# Shaping a minibinder for muconolactone delta-isomerase

The target is muconolactone delta-isomerase from Actinomycetes: MARFAVRMEVDLPADMDPDAKADLLAREKAWSQQWQRSGEWVSIWRCVGEYANLSIFEVRDNEQLHEILWGLPLFPYMTMQVTPLATHPSDIHA

The starting design is an 87-residue minibinder: SWADDLLKLARKVQRFALSPEVKAFAARLEPALERGDIDEVRALVEDYAENPDPNDPEAQQFAEYLQPLLAQAIRRYRAEQAEQQHQ

The two are predicted to dock like this:
Amino acid sequence: MARFAVRMEVDLPADMDPDAKADLLAREKAWSQQWQRSGEWVSIWRCVGEYANLSIFEVRDNEQLHEILWGLPLFPYMTMQVTPLATHPSDIHA
Amino acid sequence: SWADDLLKLARKVQRFALSPEVKAFAARLEPALERGDIDEVRALVEDYAENPDPNDPEAQQFAEYLQPLLAQAIRRYRAEQAEQQHQ
């Protein structure tokens, strides 16, 4: 299993059609919740004061993370930072 | 401008995609957007999206991203043309 932190910042066009925007956001939520229910999208957090999230993934490999990120309906409007994670020796649960 | 969001996507896909075909198409699309030729851009995107390589999941996904952004670009272009005609 490989673990990653991904920060996703969203910038939607101000002139986006409202019905298209609602549909896009609904599909984004469903995609995220699908992976959360199956366990790969471990947690998702609002970056306070920003239209952004910080998410933790535990995936099979780099290819699976790439698949999840490519499948995001909001991908065209996102800036992403991916940080691979390893176990830290100070972790009392490792 | 009508081209801005497509240009952002084309540049991001060139960095992000693993598929050489996807990267190559994004690289072809970028100069057409920079030239501001809506007819060339529409033709490129529509041709690409008509039959993306079924064995390339990234090509299929890129086509799905491009279709709504092309529709948005055409709408913005038409609005820009209508405003210019009233000036």

The target's site includes a helix carrying H66 and W70, a loop carrying P73, F75, P76 and Y77, and the strand residue M78. Another loop adds the acidic D15 and D17 to this largely nonpolar surface. The binder faces the site mainly with its first and fourth helices.

All structures and effects here are computed, not measured, with each predicted complex judged at its interface. Each round makes one substitution in the best design so far and is compared with it.

## Round 1: K12F

Binder K12, in the first helix, hydrogen-bonds to the backbone of target F75 and M78 and rests against F75. What does phenylalanine do here?

It is expected to reduce affinity sharply, so K12 stays. The variant cannot be placed reliably on the target, probably because the ring cannot replace lysine's hydrogen bonds.

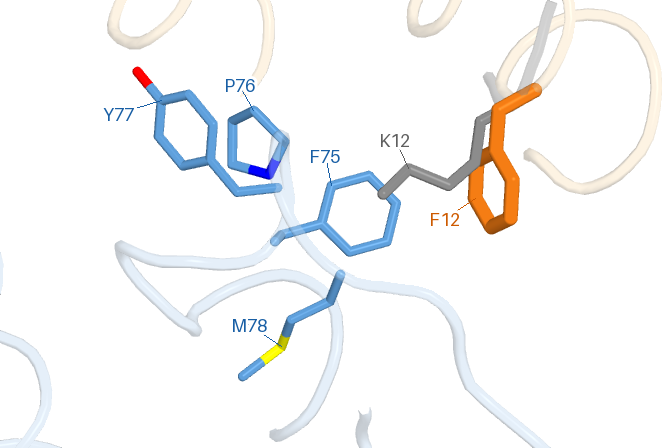
K12F is overlaid on the earlier design's pose, with the old side chain gray, the new one orange and target F75, P76, Y77 and M78 blue. These views use one predicted model apiece and draw its polar contacts as dashes; some don't hold up in repeat predictions, and the text doesn't count them.

## Round 2: F16V

Binder F16, also in the first helix, lies against target H66, L69, W70 and F75. What if it shrinks to valine?

Predicted affinity hardly changes, and F16 is retained. Valine only grazes target H66, W70 and F75, suggesting that the large ring brings little net benefit.

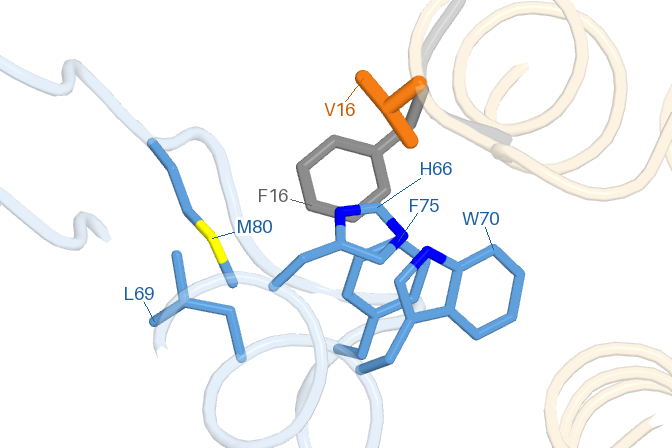
F16V is shown with target H66, L69, W70, F75 and M80.

## Round 3: F16L

How does leucine compare with binder F16 on that same patch?

Affinity is expected to stay about level, so F16 remains. Leucine contacts only target F75, which again suggests that the ring's wider contacts are dispensable.

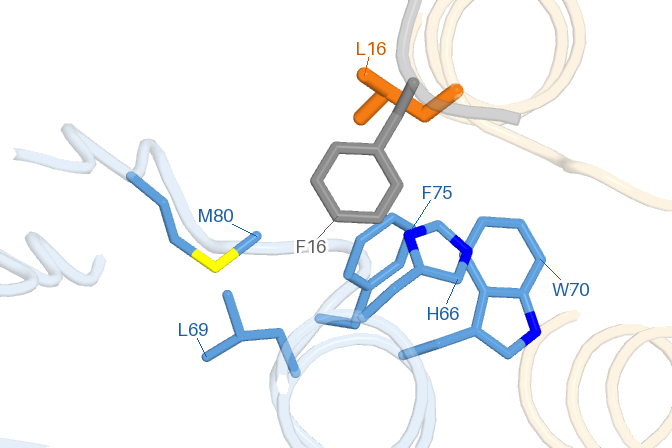
F16L appears beside target H66, L69, W70, F75 and M80.

## Round 4: V13Y

Binder V13, in the first helix, sits against target W70. What happens with tyrosine?

The substitution is expected to reduce affinity and is dropped. No dependable binding arrangement emerges, perhaps because the space beside target W70 suits a compact side chain.

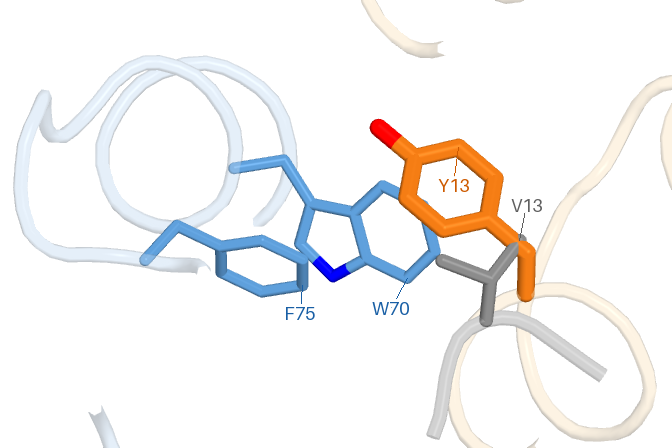
V13Y is shown with target W70 and F75.

## Round 5: K12Y

Binder K12 bonds to the backbone of target F75 and M78. How does tyrosine, a ring with a hydroxyl, fare?

Tyrosine is expected to reduce affinity, and lysine stays. The modelled complex is uncertain, but a hydroxyl on a rigid ring may be unable to bridge both backbone groups.

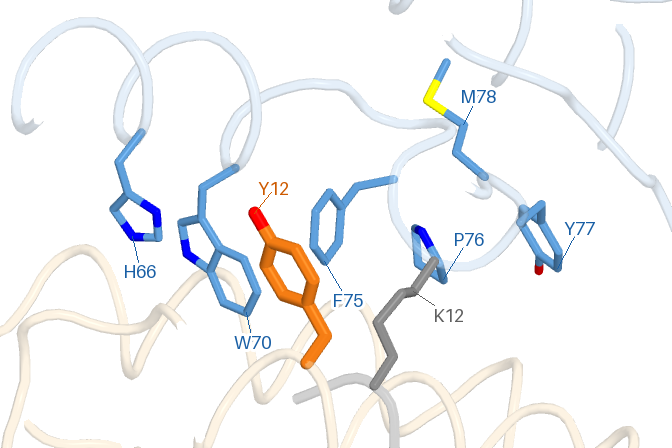
K12Y appears among target H66, W70, F75, P76, Y77 and M78.

## Round 6: K12Q

What if flexible, polar glutamine replaces binder K12 at the backbone of target F75 and M78?

This too is expected to reduce affinity and is set aside. The binder's placement is unresolved. Being shorter and neutral, glutamine plausibly lacks the reach or charge for these bonds.

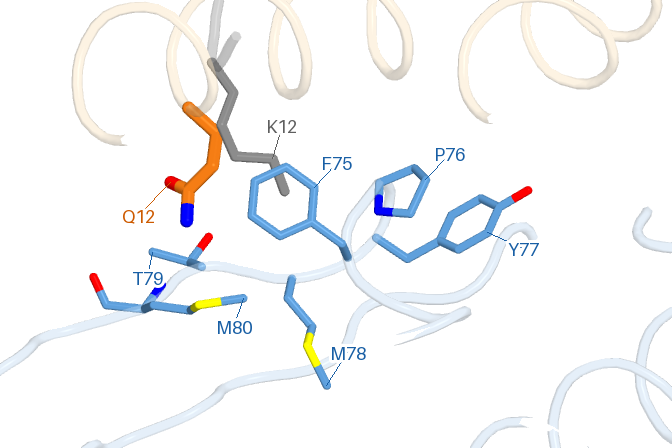
K12Q is shown with target residues F75 through M80.

## Round 7: Y65N

Binder Y65, in the fourth helix, hydrogen-bonds to the backbone of target W70 and L72 and lies against W70, F75 and P76. What does asparagine do?

It is expected to reduce affinity, so Y65 is retained. No trustworthy contacts can be read. Asparagine can hydrogen-bond, but probably offers too little reach and surface to replace a ring.

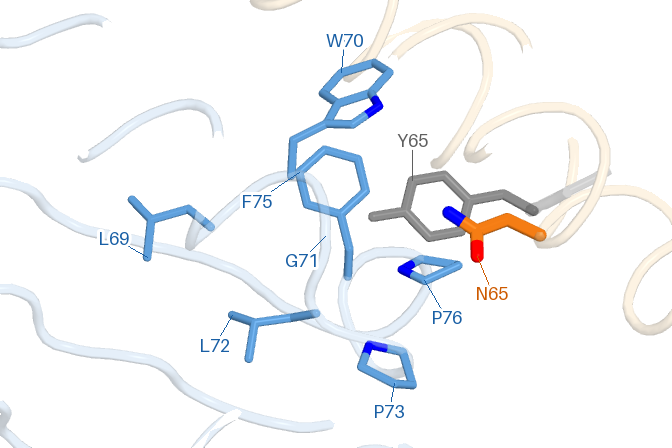
Y65N appears with target L69 through P73, F75 and P76.

## Round 8: K12L

Besides making backbone bonds, binder K12 leans on target F75. How does nonpolar leucine fare?

The change is expected to reduce affinity and is discarded. The binder again lacks a reliable placement. All four replacements remove the charged amino group, pointing to it as the likely key feature.

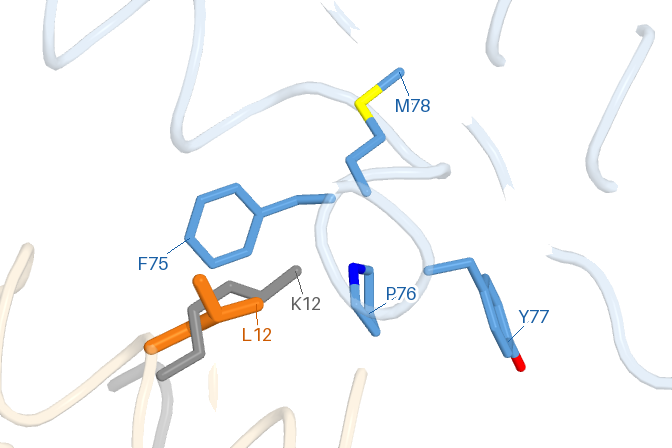
K12L is shown beside target F75, P76, Y77 and M78.

## Round 9: L9F

Binder L9, in the first helix, rests on target F75 and P76. What does phenylalanine do here?

It is expected to enhance affinity, and L9F joins the best design so far. F9 touches the same pair, probably covering their rings more fully. Elsewhere, binder V22 now meets target W70, binder E58 gains a backbone hydrogen bond with that tryptophan, and binder Q72 hydrogen-bonds to target D15.

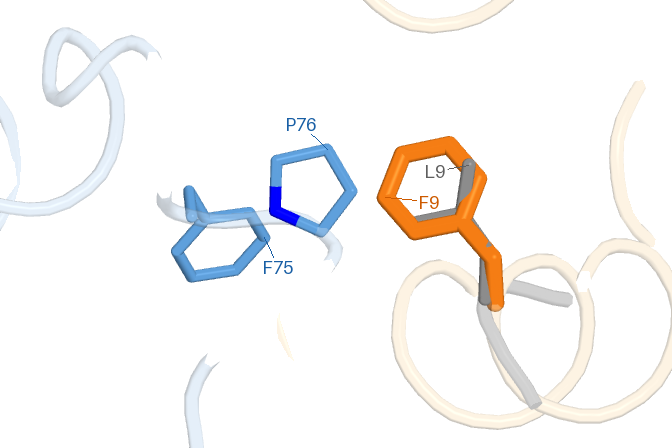
L9F is shown with target F75 and P76.

## Round 10: F9V

What if valine replaces binder F9 against target F75 and P76?

Valine is expected to reduce affinity greatly, so F9 stays. The complex cannot be modelled with confidence. Although nonpolar, valine is probably too short to cover this patch.

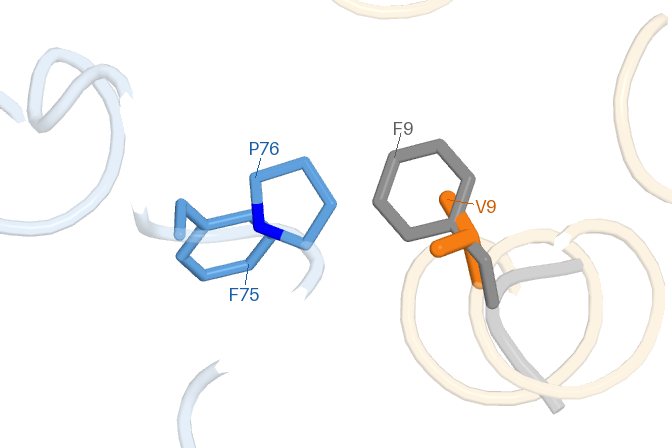
F9V appears beside target F75 and P76.

## Round 11: F62I

Binder F62, in the fourth helix, contacts target W70. How does isoleucine compare?

The substitution is expected to reduce affinity and is not kept. I62 still touches target W70, but binder V22 and Y65 stop packing there, and binder E58 loses its backbone hydrogen bond. The F62 ring may help organize these neighbors.

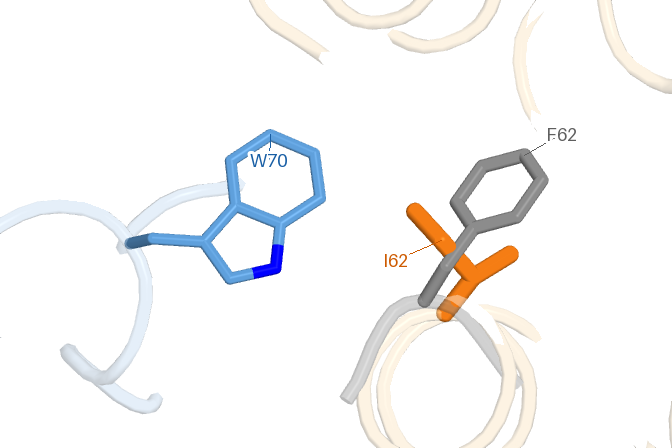
F62I is shown with target W70.

## Round 12: F9Q

How does glutamine fare in place of binder F9, on target F75 and P76?

It is expected to reduce affinity steeply, leaving F9 in place. No reliable arrangement is found, and a polar amide is presumably a poor partner for two nonpolar rings.

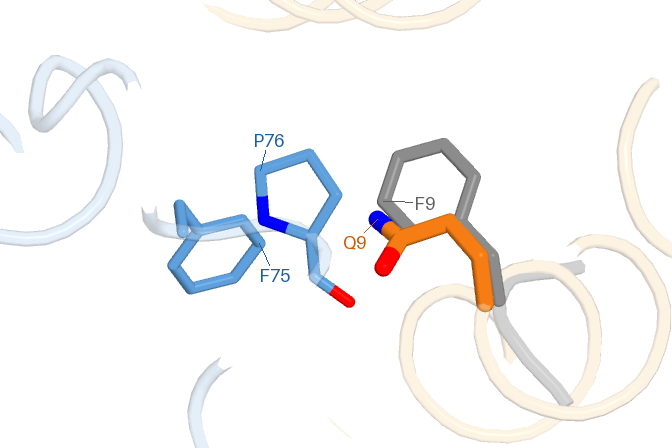
F9Q appears with target F75 and P76.

## Round 13: A17M

Binder A17, in the loop after the first helix, touches target W70. What happens with the longer methionine?

Methionine is expected to reduce affinity, so alanine stays. M17 reaches target F75 as well as W70, but W70 loses its contact with binder V22 and its backbone hydrogen bond with binder E58. The added bulk may displace them.

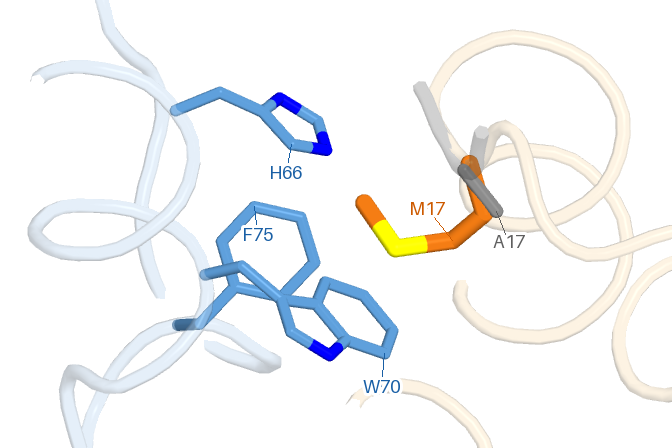
A17M is shown with target H66, W70 and F75.

## Round 14: R76E

Binder R76, in the fourth helix, forms a salt bridge with target D15. What does reversing its charge do?

The reversal is expected to reduce affinity and is dropped. E76 puts a negative charge near target D15, likely turning attraction into repulsion. The backbone hydrogen bond between binder E58 and target W70 also disappears.

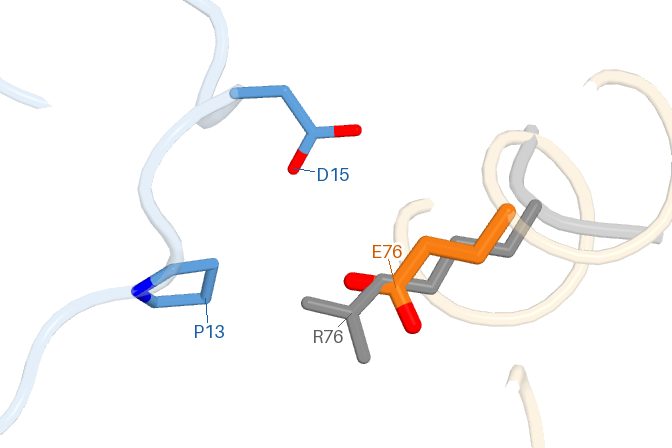
R76E appears beside target P13 and D15.

## Round 15: Y65H

Binder Y65 now contacts target W70, L72, P73, F75 and P76, bonding to the backbone of the first two. How does histidine fare?

Histidine is expected to enhance affinity and is carried forward. H65 keeps the bond to target W70 and rests on P73, F75 and P76. Binder Q72 gains a bond to the backbone of target D15, binder R75 meets target D17, and binder F16 loses its packing against target F75. A smaller polar ring may let the binder settle closer to the acidic loop.

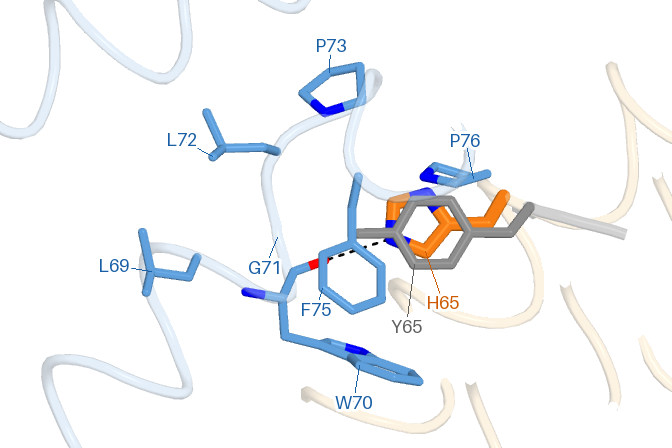
Y65H is shown with target L69 through P73, F75 and P76.

## Round 16: F16V

Binder F16 now only brushes target H66 and F75. What does valine do in this setting?

Here it is expected to enhance affinity, and F16V is kept. V16 sits against target F75, restoring a contact. The same substitution is neutral in round 2, so the intervening changes may have shifted the fit to suit a smaller residue.

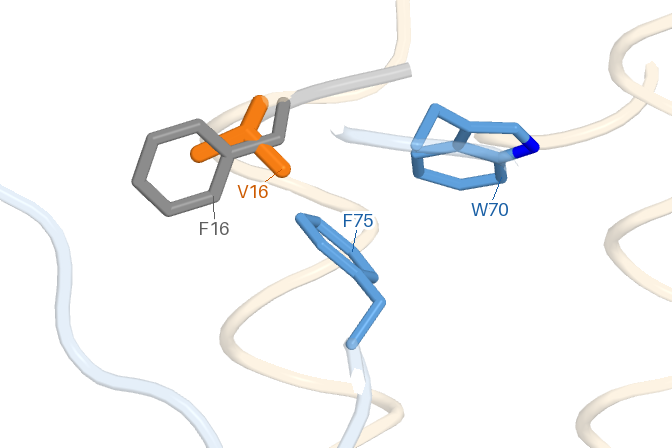
F16V appears with target W70 and F75.

## Round 17: V13Y

Binder V13 still rests on target W70. How does tyrosine fare alongside binder F9, V16 and H65?

It is expected to reduce affinity markedly, so V13 stays. Y13 contacts target W70 and F75, and binder H65 gains a bond to the backbone of target L72. However, binder F9, F62 and H65 lose their packing with target F75, W70 and P73, respectively. The large ring probably crowds its neighbors.

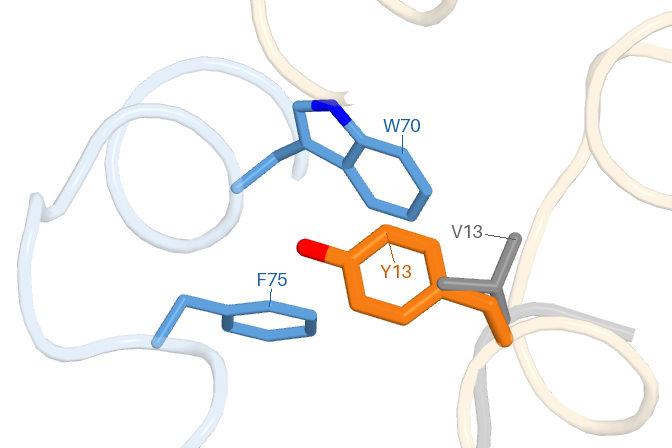
V13Y is shown beside target W70 and F75.

## The resulting design

The overall best design carries L9F, F16V and Y65H, which together are expected to enhance affinity greatly over the start: SWADDLLKFARKVQRVALSPEVKAFAARLEPALERGDIDEVRALVEDYAENPDPNDPEAQQFAEHLQPLLAQAIRRYRAEQAEQQHQ

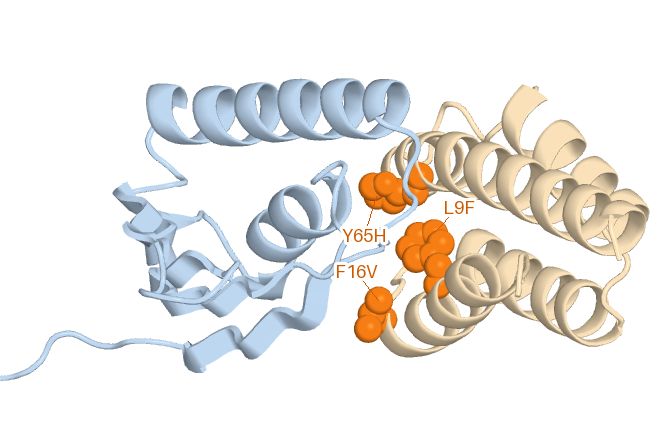
The whole final complex shows the target in pale blue, the binder in pale orange and the side chains that differ from the start as orange spheres.

## What this target wants from a binder

Around target F75 and P76, the predictions favor a large nonpolar side chain at binder position 9 and a hydrogen-bonding ring at 65, with phenylalanine and histidine the best of those tried. They also favor lysine at 12, which reaches the backbone of target F75 and M78.

Around target W70, they favor compact binder residues at 13 and 17 and an aromatic ring at 62. Valine at binder position 16 helps in the design already carrying F9 and H65. Opposite target D15, positive arginine at 76 is preferred to glutamate.

The predictions argue against replacing binder K12, putting a short or polar residue at 9, removing the ring at 62 or 65, or placing an acid at 76. They also discourage bulk at 13 or 17, where an extra contact comes with losses elsewhere.